The target is a carrier domain-containing protein from Clostridia.

Target sequence: MEFKEFLAELADLLEVDAEDLNDDYELDSENFDSVAVVSTIALIDEYFDVTVNGKSLSQAKTVGEVMDLIKKAKED

Starting nanobody, numbered sequentially along the chain: EVQLVESGGGLVQPGGSLRLSCAASGGTSRRNILGWFRQAPGKEREFVAAILVWLGVTAYADSVKGRFTISADNSKNTAYLQMNSLKPEDTAVYYCAKNMTLSRADWGQGTLVTVSS

Predicted structure:
Amino acid sequence: MEFKEFLAELADLLEVDAEDLNDDYELDSENFDSVAVVSTIALIDEYFDVTVNGKSLSQAKTVGEVMDLIKKAKED
Amino acid sequence: EVQLVESGGGLVQPGGSLRLSCAASGGTSRRNILGWFRQAPGKEREFVAAILVWLGVTAYADSVKGRFTISADNSKNTAYLQMNSLKPEDTAVYYCAKNMTLSRADWGQGTLVTVSS
Repeated sequence: MEFKEFLAELADLLEVDAEDLNDDYELDSENFDSVAVVSTIALIDEYFDVTVNGKSLSQAKTVGEVMDLIKKAKED
Repeated sequence: EVQLVESGGGLVQPGGSLRLSCAASGGTSRRNILGWFRQAPGKEREFVAAILVWLGVTAYADSVKGRFTISADNSKNTAYLQMNSLKPEDTAVYYCAKNMTLSRADWGQGTLVTVSS
């Protein structure tokens, strides 16, 4: 499952330790700004070969919501 | 080795337009992220726009949405920034960046844009 590797890169992008990154980790405009959102779209494409809408991604309030968006995109 | 060459900067009146180009050479990744940052005197470098070249997906800073348009020519590995309705606040050195999502962004030397009446 690519989720572990994806989360490791997401943690690096957010500048946090991967062990601290969990579904409840909060995202806001300071830590999940436009650069982070664009970078995350690229990571999602790289690891899961799907494209998540940038507006939807920017509205995610937790890492868990990001994961839910990825799972929904993979289900078609 | 990646090399980035910016061009198109200059002096323009408020309400005017400029088109910046960033030609990237070197590197072989199909998944290029090209972007523009800017740094005004006395301020930190800030994000302006990015394009995921292989997907055509774009993102913009709120301060430039609706005025700036980023595009890319994947066959030339070149990004363009069309800047319209320019304001004095847009005055900055504009830097092209590549691979900014990997903490190893490659930067050009910058091109100065001055918006002044």

All structures and outcomes here are computed predictions, and none has been confirmed by experiment.

## Mutant 1

In the starting binder, Ile33 (CDR1) and Trp54 (CDR2) rest on the target's Ala42, Trp54 also contacts and hydrogen-bonds to Asp45, and Thr101 (CDR3) touches Ser39. What does I33V+W54R+T101S do?

Prediction: It outperforms the starting design in silico and becomes the parent, the design that is mutated next. The pose shifts: Val33 meets the target's Val38, Arg54 forms a salt bridge with Asp45, and Ser101 has no lasting contact. The binder's Arg30 now pairs with Asp45 and Asp49, while its Arg31 leaves Asp45 and its framework loses contacts with Ser34 and Val35. Charge matching plausibly helps, though no mutation can be credited alone.

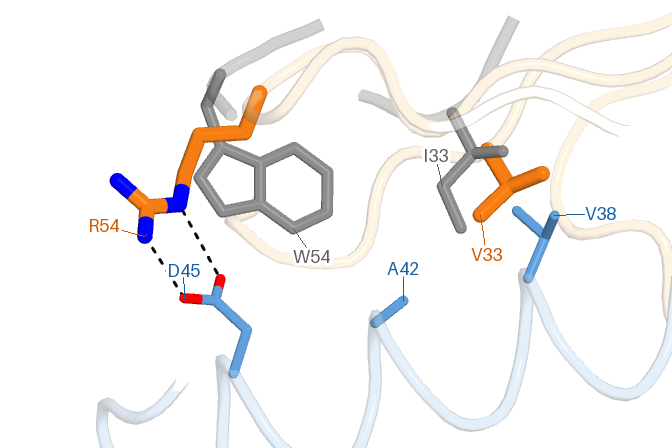
W54R and I33V near target Val38, Ala42 and Asp45, with old side chains gray, new ones orange and target residues blue. In every panel, a dashed line is a polar contact in that particular model; the text follows the consensus of the predictions, so the two can differ.

## Mutant 2

The binder's Arg30 (CDR1) forms salt bridges with the target's Asp45 and Asp49, and its Arg104 (CDR3) with Glu9 and Asp12. How does R30P+R104Q compare?

Prediction: The mutant underperforms the parent in silico. Pro30 lies against the target's Glu46, and Gln104 only grazes Asp12. Removing two positive charges from beside acidic residues is the likely cost.

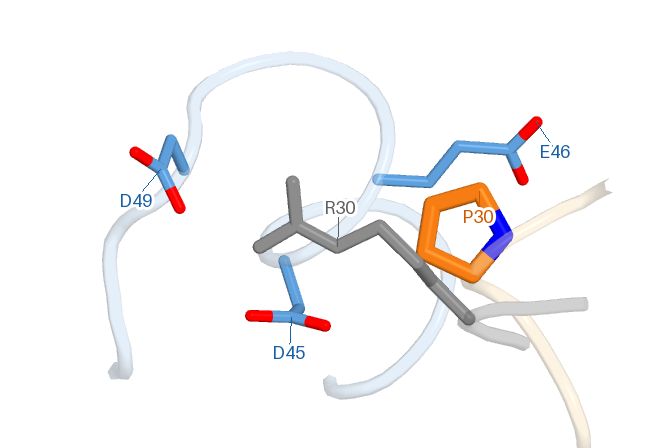
R30P with target Asp45, Glu46 and Asp49.

## Mutant 3

In CDR2, Arg54 pairs with the target's Asp45 and Val57 touches Ile41, while Arg104 in CDR3 reaches Glu9 and Asp12. What follows from R54N+V57Y+R104Y?

Prediction: In silico, this combination underperforms. Asn54 hardly reaches the target's Asp45, Tyr57 contacts Ile41 and Thr51, and Tyr104 lies against Asp12 and hydrogen-bonds to it. These contacts apparently do not make up for the lost salt bridges.

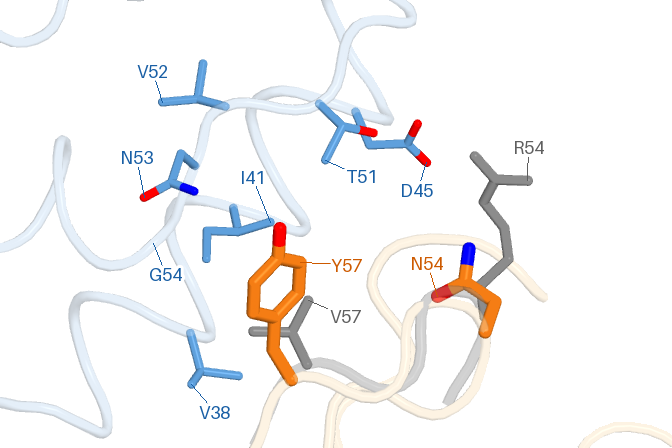
V57Y and R54N with target residues including Ile41, Asp45 and Thr51.

## Mutant 4

The binder's Arg30 engages the target's Asp45 and Asp49, whereas Leu102 in CDR3 has no stable partner. What is the effect of R30L+L102V?

Prediction: It underperforms in silico. Neither new side chain keeps a contact. The binder's Arg31 also lets go of the target's Glu9 and Leu43, and its Leu55 leaves Asp45, which suggests that Arg30 helps hold its neighbors in place.

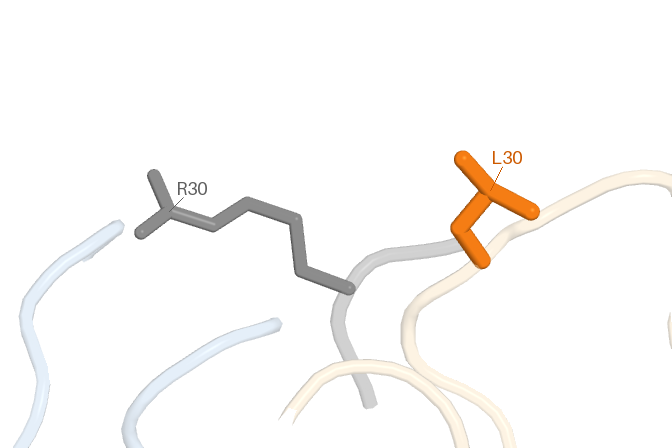
R30L, with the parent laid onto the mutant's pose and no target residue near enough to draw.

## Mutant 5

Arg31 in CDR1 forms salt bridges with the target's Glu9 and Glu46 and lies along Ala42 and Leu43. Ala59 in CDR2 touches Ser34. How does R31F+A59I fare?

Prediction: The mutant underperforms in silico by a wide margin, and no reliable pose emerges. Phenylalanine cannot replace arginine's charge pairing, and isoleucine may crowd the target's Ser34. Either could be responsible.

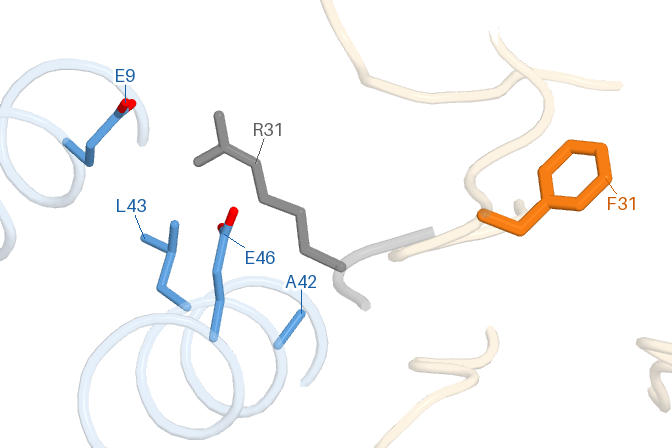
R31F, laid onto the parent's pose, with target Glu9, Ala42, Leu43 and Glu46.

## Mutant 6

The binder's Ala50 (CDR2) just brushes the target's Val35, and Arg54 pairs with Asp45. What happens with A50W+R54Y?

Prediction: It heavily underperforms in silico, with no trustworthy placement on the target. Tryptophan may be too large for the space beside the target's Val35, and tyrosine gives up the charge that faces Asp45.

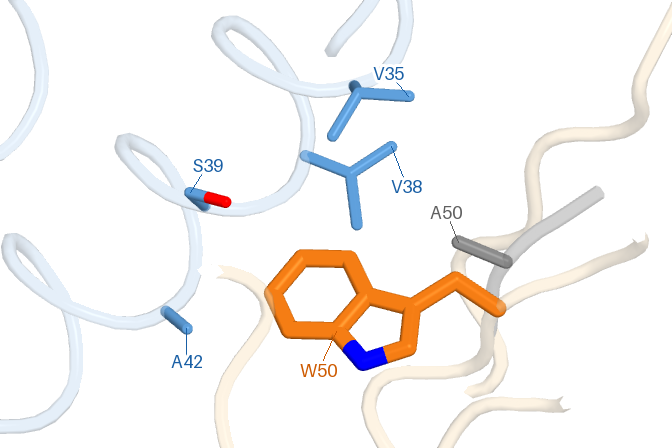
A50W with target Val35, Val38, Ser39 and Ala42.

## Mutant 7

In CDR2, Leu55 leans on the target's Asp45 and Thr58 skims Val38, while Arg104 in CDR3 pairs with Glu9 and Asp12. Where does L55P+T58S+R104Y stand?

Prediction: It underperforms greatly in silico, and its pose is uncertain. Proline could distort CDR2 while tyrosine removes a charge from CDR3, but the effects cannot be separated.

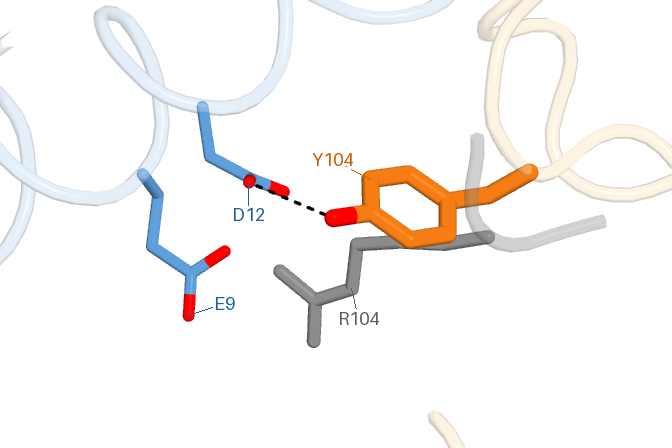
R104Y with target Glu9 and Asp12.

## Mutant 8

The binder's Arg54 pairs with the target's Asp45, Thr58 lightly touches Val38, and Leu102 has no regular contact. What does R54V+T58L+L102S bring?

Prediction: This mutant underperforms in silico and yields no dependable pose. The lost salt bridge is the most apparent suspect, since the other two positions contribute little direct contact in the parent.

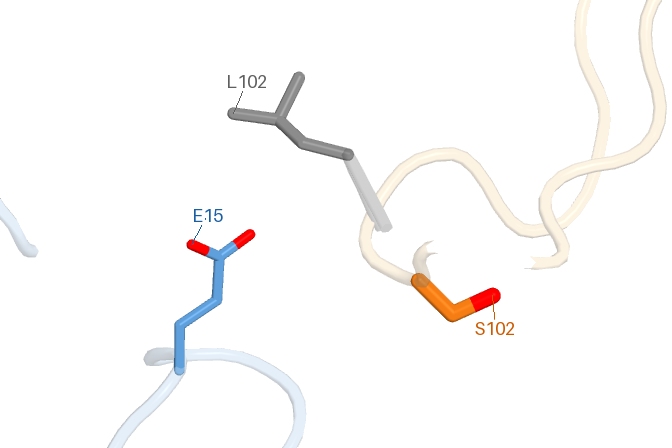
L102S, laid onto the parent's pose, with target Glu15.

## Mutant 9

The binder's Arg104 forms salt bridges with the target's Glu9 and Asp12. What does R104K do alone?

Prediction: It matches the parent in silico and is not carried forward. Lys104 keeps the packing and the salt bridge with the target's Asp12, but not the link to Glu9. In this pose, either positive side chain seems to serve.

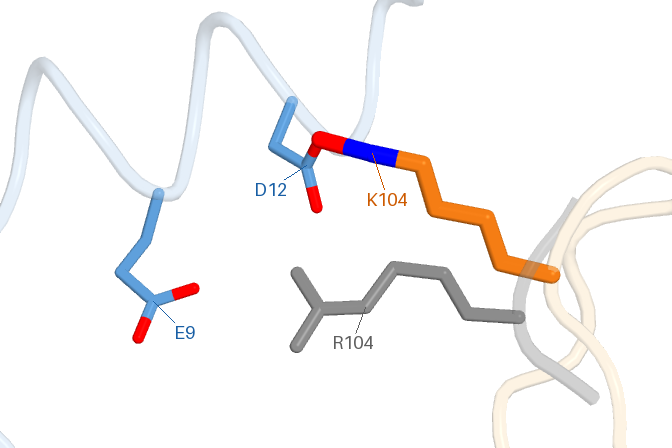
R104K with target Glu9 and Asp12.

## Mutant 10

Leu52 in CDR2 sits against the target's Ile41 and Ala42. How does L52Q compare?

Prediction: The mutant underperforms in silico, without a well-defined pose. Glutamine brings a polar amide to a nonpolar stretch of helix, where it would probably shed water without finding hydrogen-bond partners.

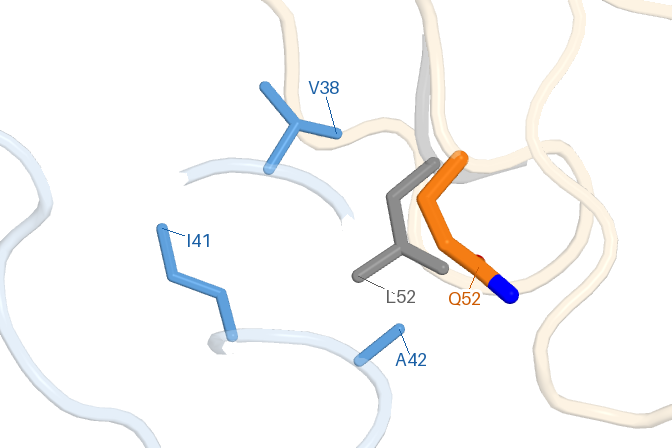
L52Q with target Val38, Ile41 and Ala42.

## Mutant 11

The binder's Leu55 rests on the target's Asp45. What is the result of L55Y?

Prediction: In silico it underperforms sharply, and the complex cannot be modelled with confidence. The parent's contact does not explain so large a drop, though the rigid ring may fit poorly where leucine sits.

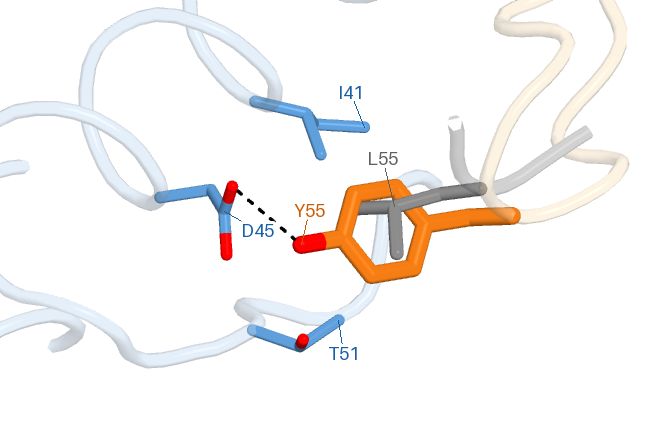
L55Y with target Ile41, Asp45 and Thr51.

## Mutant 12

The binder's Arg54 forms a salt bridge with the target's Asp45. What does R54L do alone?

Prediction: It underperforms by a large margin in silico, with no reliable pose. This mutation isolates position 54, and leucine has no way to pair with a carboxylate. The unfavorable mutants carrying asparagine, tyrosine or valine here also fit a preference for positive charge.

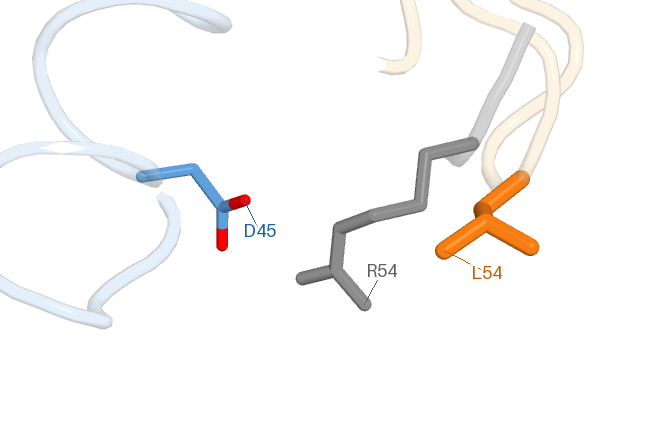
R54L with target Asp45.

## Mutant 13

The binder's Leu55 touches the target's Asp45, Leu102 has no settled partner, and Arg104 pairs with Glu9 and Asp12. How does L55G+L102T+R104Y fare?

Prediction: It strongly underperforms in silico, and its placement is unresolved. Glycine removes a side chain and may loosen CDR2, while tyrosine cannot form salt bridges. All three replacements of Leu55 accompany large drops, although only L55Y was tested alone.

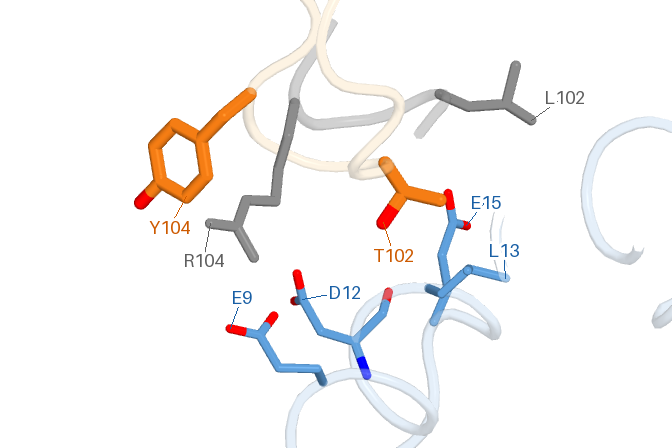
R104Y and L102T, laid onto the parent's pose, with target Glu9, Asp12, Leu13 and Glu15.

## Mutant 14

The binder's Arg30 pairs with the target's Asp45 and Asp49, Thr58 grazes Val38, and Arg104 pairs with Glu9 and Asp12. What comes of R30W+T58V+R104H?

Prediction: The mutant underperforms in silico and has no convincing pose. Tryptophan is neutral and histidine mostly so at neutral pH, so both acidic patches probably lose a partner.

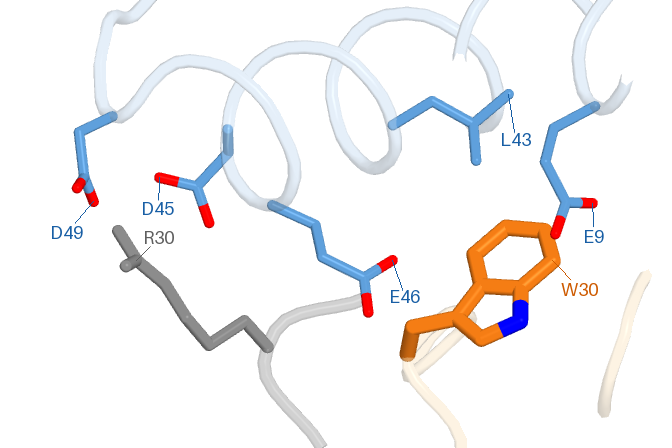
R30W, laid onto the parent's pose, with target Glu9, Leu43, Asp45, Glu46 and Asp49.

## Mutant 15

Leu52 in CDR2 contacts the target's Ile41 and Ala42, and Met100 in CDR3 contacts Val35. What is the effect of L52A+M100F?

Prediction: It outperforms the parent in silico by a wide margin and replaces it. Ala52 only skims the target's Val38 and Ala42, while Phe100 stays on Val35. The binder's Phe47 gains contact with Ser34, Leu55 with Ile41 and Ser101 with Leu13, whereas Ala59 leaves Ser34 and Arg104 leaves Asp12.

Unlike glutamine, alanine keeps position 52 nonpolar, and its small size may let the binder reseat while the phenyl ring covers the target's Val35. Neither mutation was tested alone, so the credit stays with the pair.

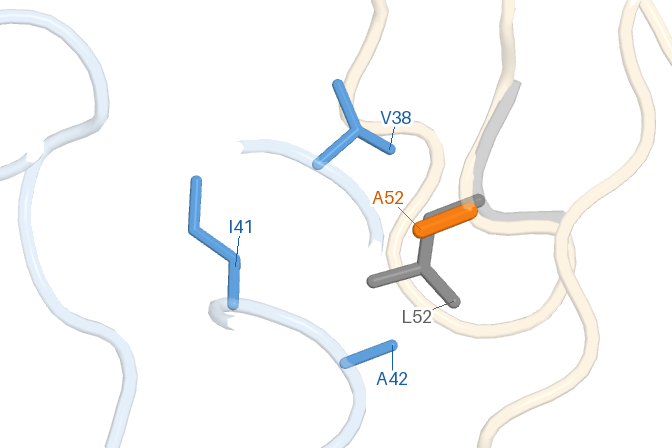
L52A with target Val38, Ile41 and Ala42.

## Mutant 16

Ser103 in CDR3 hydrogen-bonds to the target's Glu15 through both backbone and side chain. What does S103H do?

Prediction: This mutant outperforms in silico and becomes the parent. His103 keeps both kinds of hydrogen bond and also lies against the target's Glu15. The ring likely adds contact surface while preserving the polar pairing.

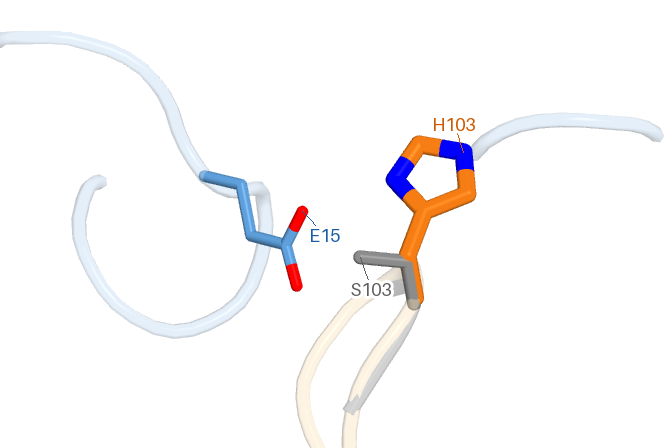
S103H with target Glu15.

## Mutant 17

The binder's Leu102 now nestles against the target's Leu14, Glu15 and Asn31, and its backbone hydrogen-bonds to Glu15 and to the backbone of Leu13. How does L102N compare?

Prediction: It underperforms severely in silico. Asn102 makes only glancing contact with the target's Glu15, Glu30 and Asp33. The binder's Val33, Phe37 and Phe47 lose their contacts with Val38, Val35 and Ser34, although Ala59 regains Ser34 and Arg104 regains Asp12. Leucine appears to be a nonpolar anchor that steadies the whole pose.

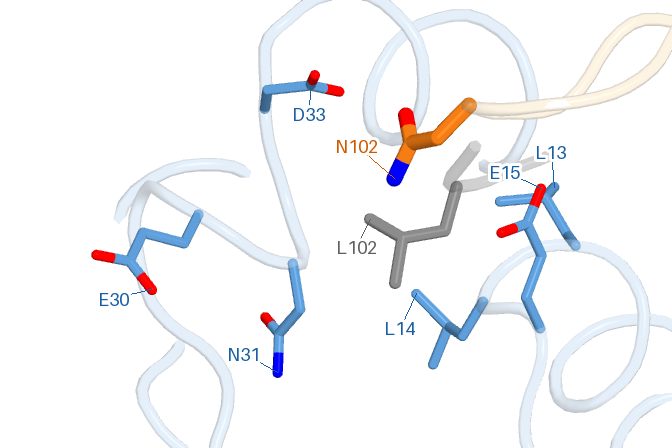
L102N with target Leu13, Leu14, Glu15, Glu30, Asn31 and Asp33.

## Mutant 18

The binder's Leu102 again sits against the target's Leu14, Glu15 and Asn31, with backbone hydrogen bonds to Leu13 and Glu15. What happens with L102I?

Prediction: In silico, it underperforms by a large margin. Ile102 retains only its contacts with the target's Glu15. The binder's Val33, Phe37 and Phe47 lose the same contacts as with asparagine, and Ala59 returns to Ser34. Isoleucine is similarly hydrophobic but branches nearer the backbone, so shape probably matters too.

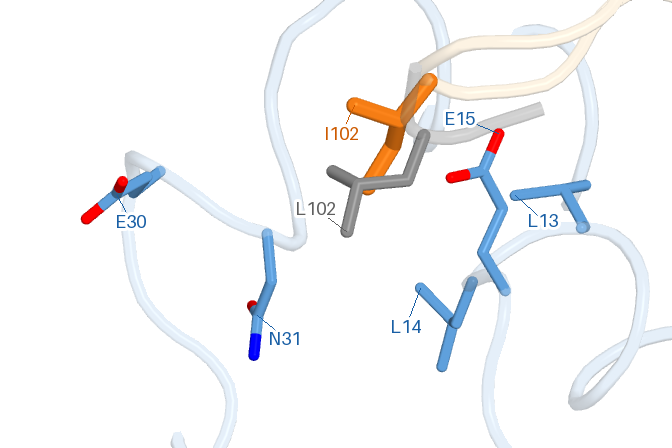
L102I with target Leu13, Leu14, Glu15, Glu30 and Asn31.

## Mutant 19

The binder's Phe100 rests on the target's Val35, and Arg104 holds Glu15 by a salt bridge and a backbone hydrogen bond. How does F100L+R104K fare?

Prediction: It falls far short, underperforming the parent in silico. Leu100 still touches the target's Val35, but Lys104 pairs with Asp12 instead of Glu15. The contacts of the binder's Val33, Phe37 and Phe47 erode as before. R104K was neutral earlier, which casts suspicion on losing the ring, but Arg104 then had different partners, so either mutation may matter.

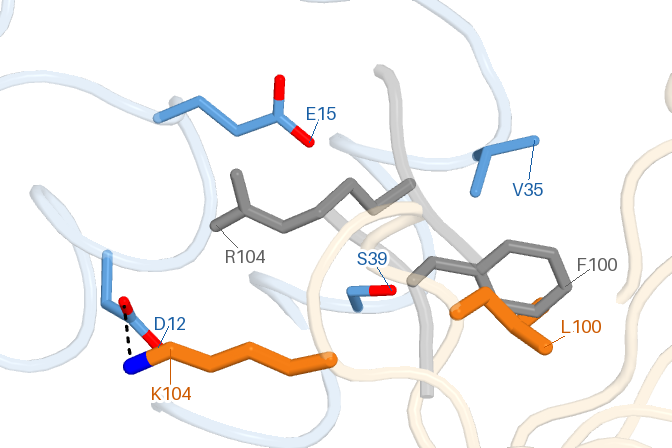
F100L and R104K with target Asp12, Glu15, Val35 and Ser39.

## What this target wants

The best design is mutant 16, which carries I33V+L52A+W54R+M100F+T101S+S103H. It far outperforms the starting nanobody in silico, and its interface is predicted with moderate confidence.

Final sequence: EVQLVESGGGLVQPGGSLRLSCAASGGTSRRNVLGWFRQAPGKEREFVAAIAVRLGVTAYADSVKGRFTISADNSKNTAYLQMNSLKPEDTAVYYCAKNFSLHRADWGQGTLVTVSS

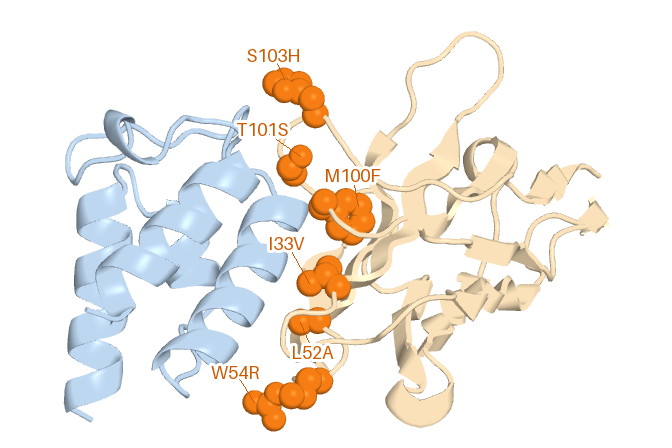
The whole final complex, with the target pale blue, the binder pale orange and side chains that differ from the start as orange spheres.

The predictions favor positive charge facing the target's acidic helices. The binder's Arg30 pairs with Asp45 and Asp49, Arg31 with Glu9 and Glu46, and Arg54 with Asp45. The evidence is most direct at position 54, since the other two were only changed in combinations.

On the target's helix from Ser34 to Ala42, they favor nonpolar side chains of fitting size. The binder's Phe37, Phe47 and Phe100 cover Val35, Val33 meets Val38, and Leu55 and Val57 meet Ile41. A small alanine at binder position 52 is favored together with Phe100.

Around the target's Leu13 to Glu15, they favor a closely fitted CDR3, with leucine at 102 as the anchor and Ser101, His103 and Arg104 making polar contacts with Glu15.

They disfavor removing the interface arginines' charge, placing glutamine at binder position 52 or tyrosine at 55, and replacing Leu102 once it is seated, even with isoleucine.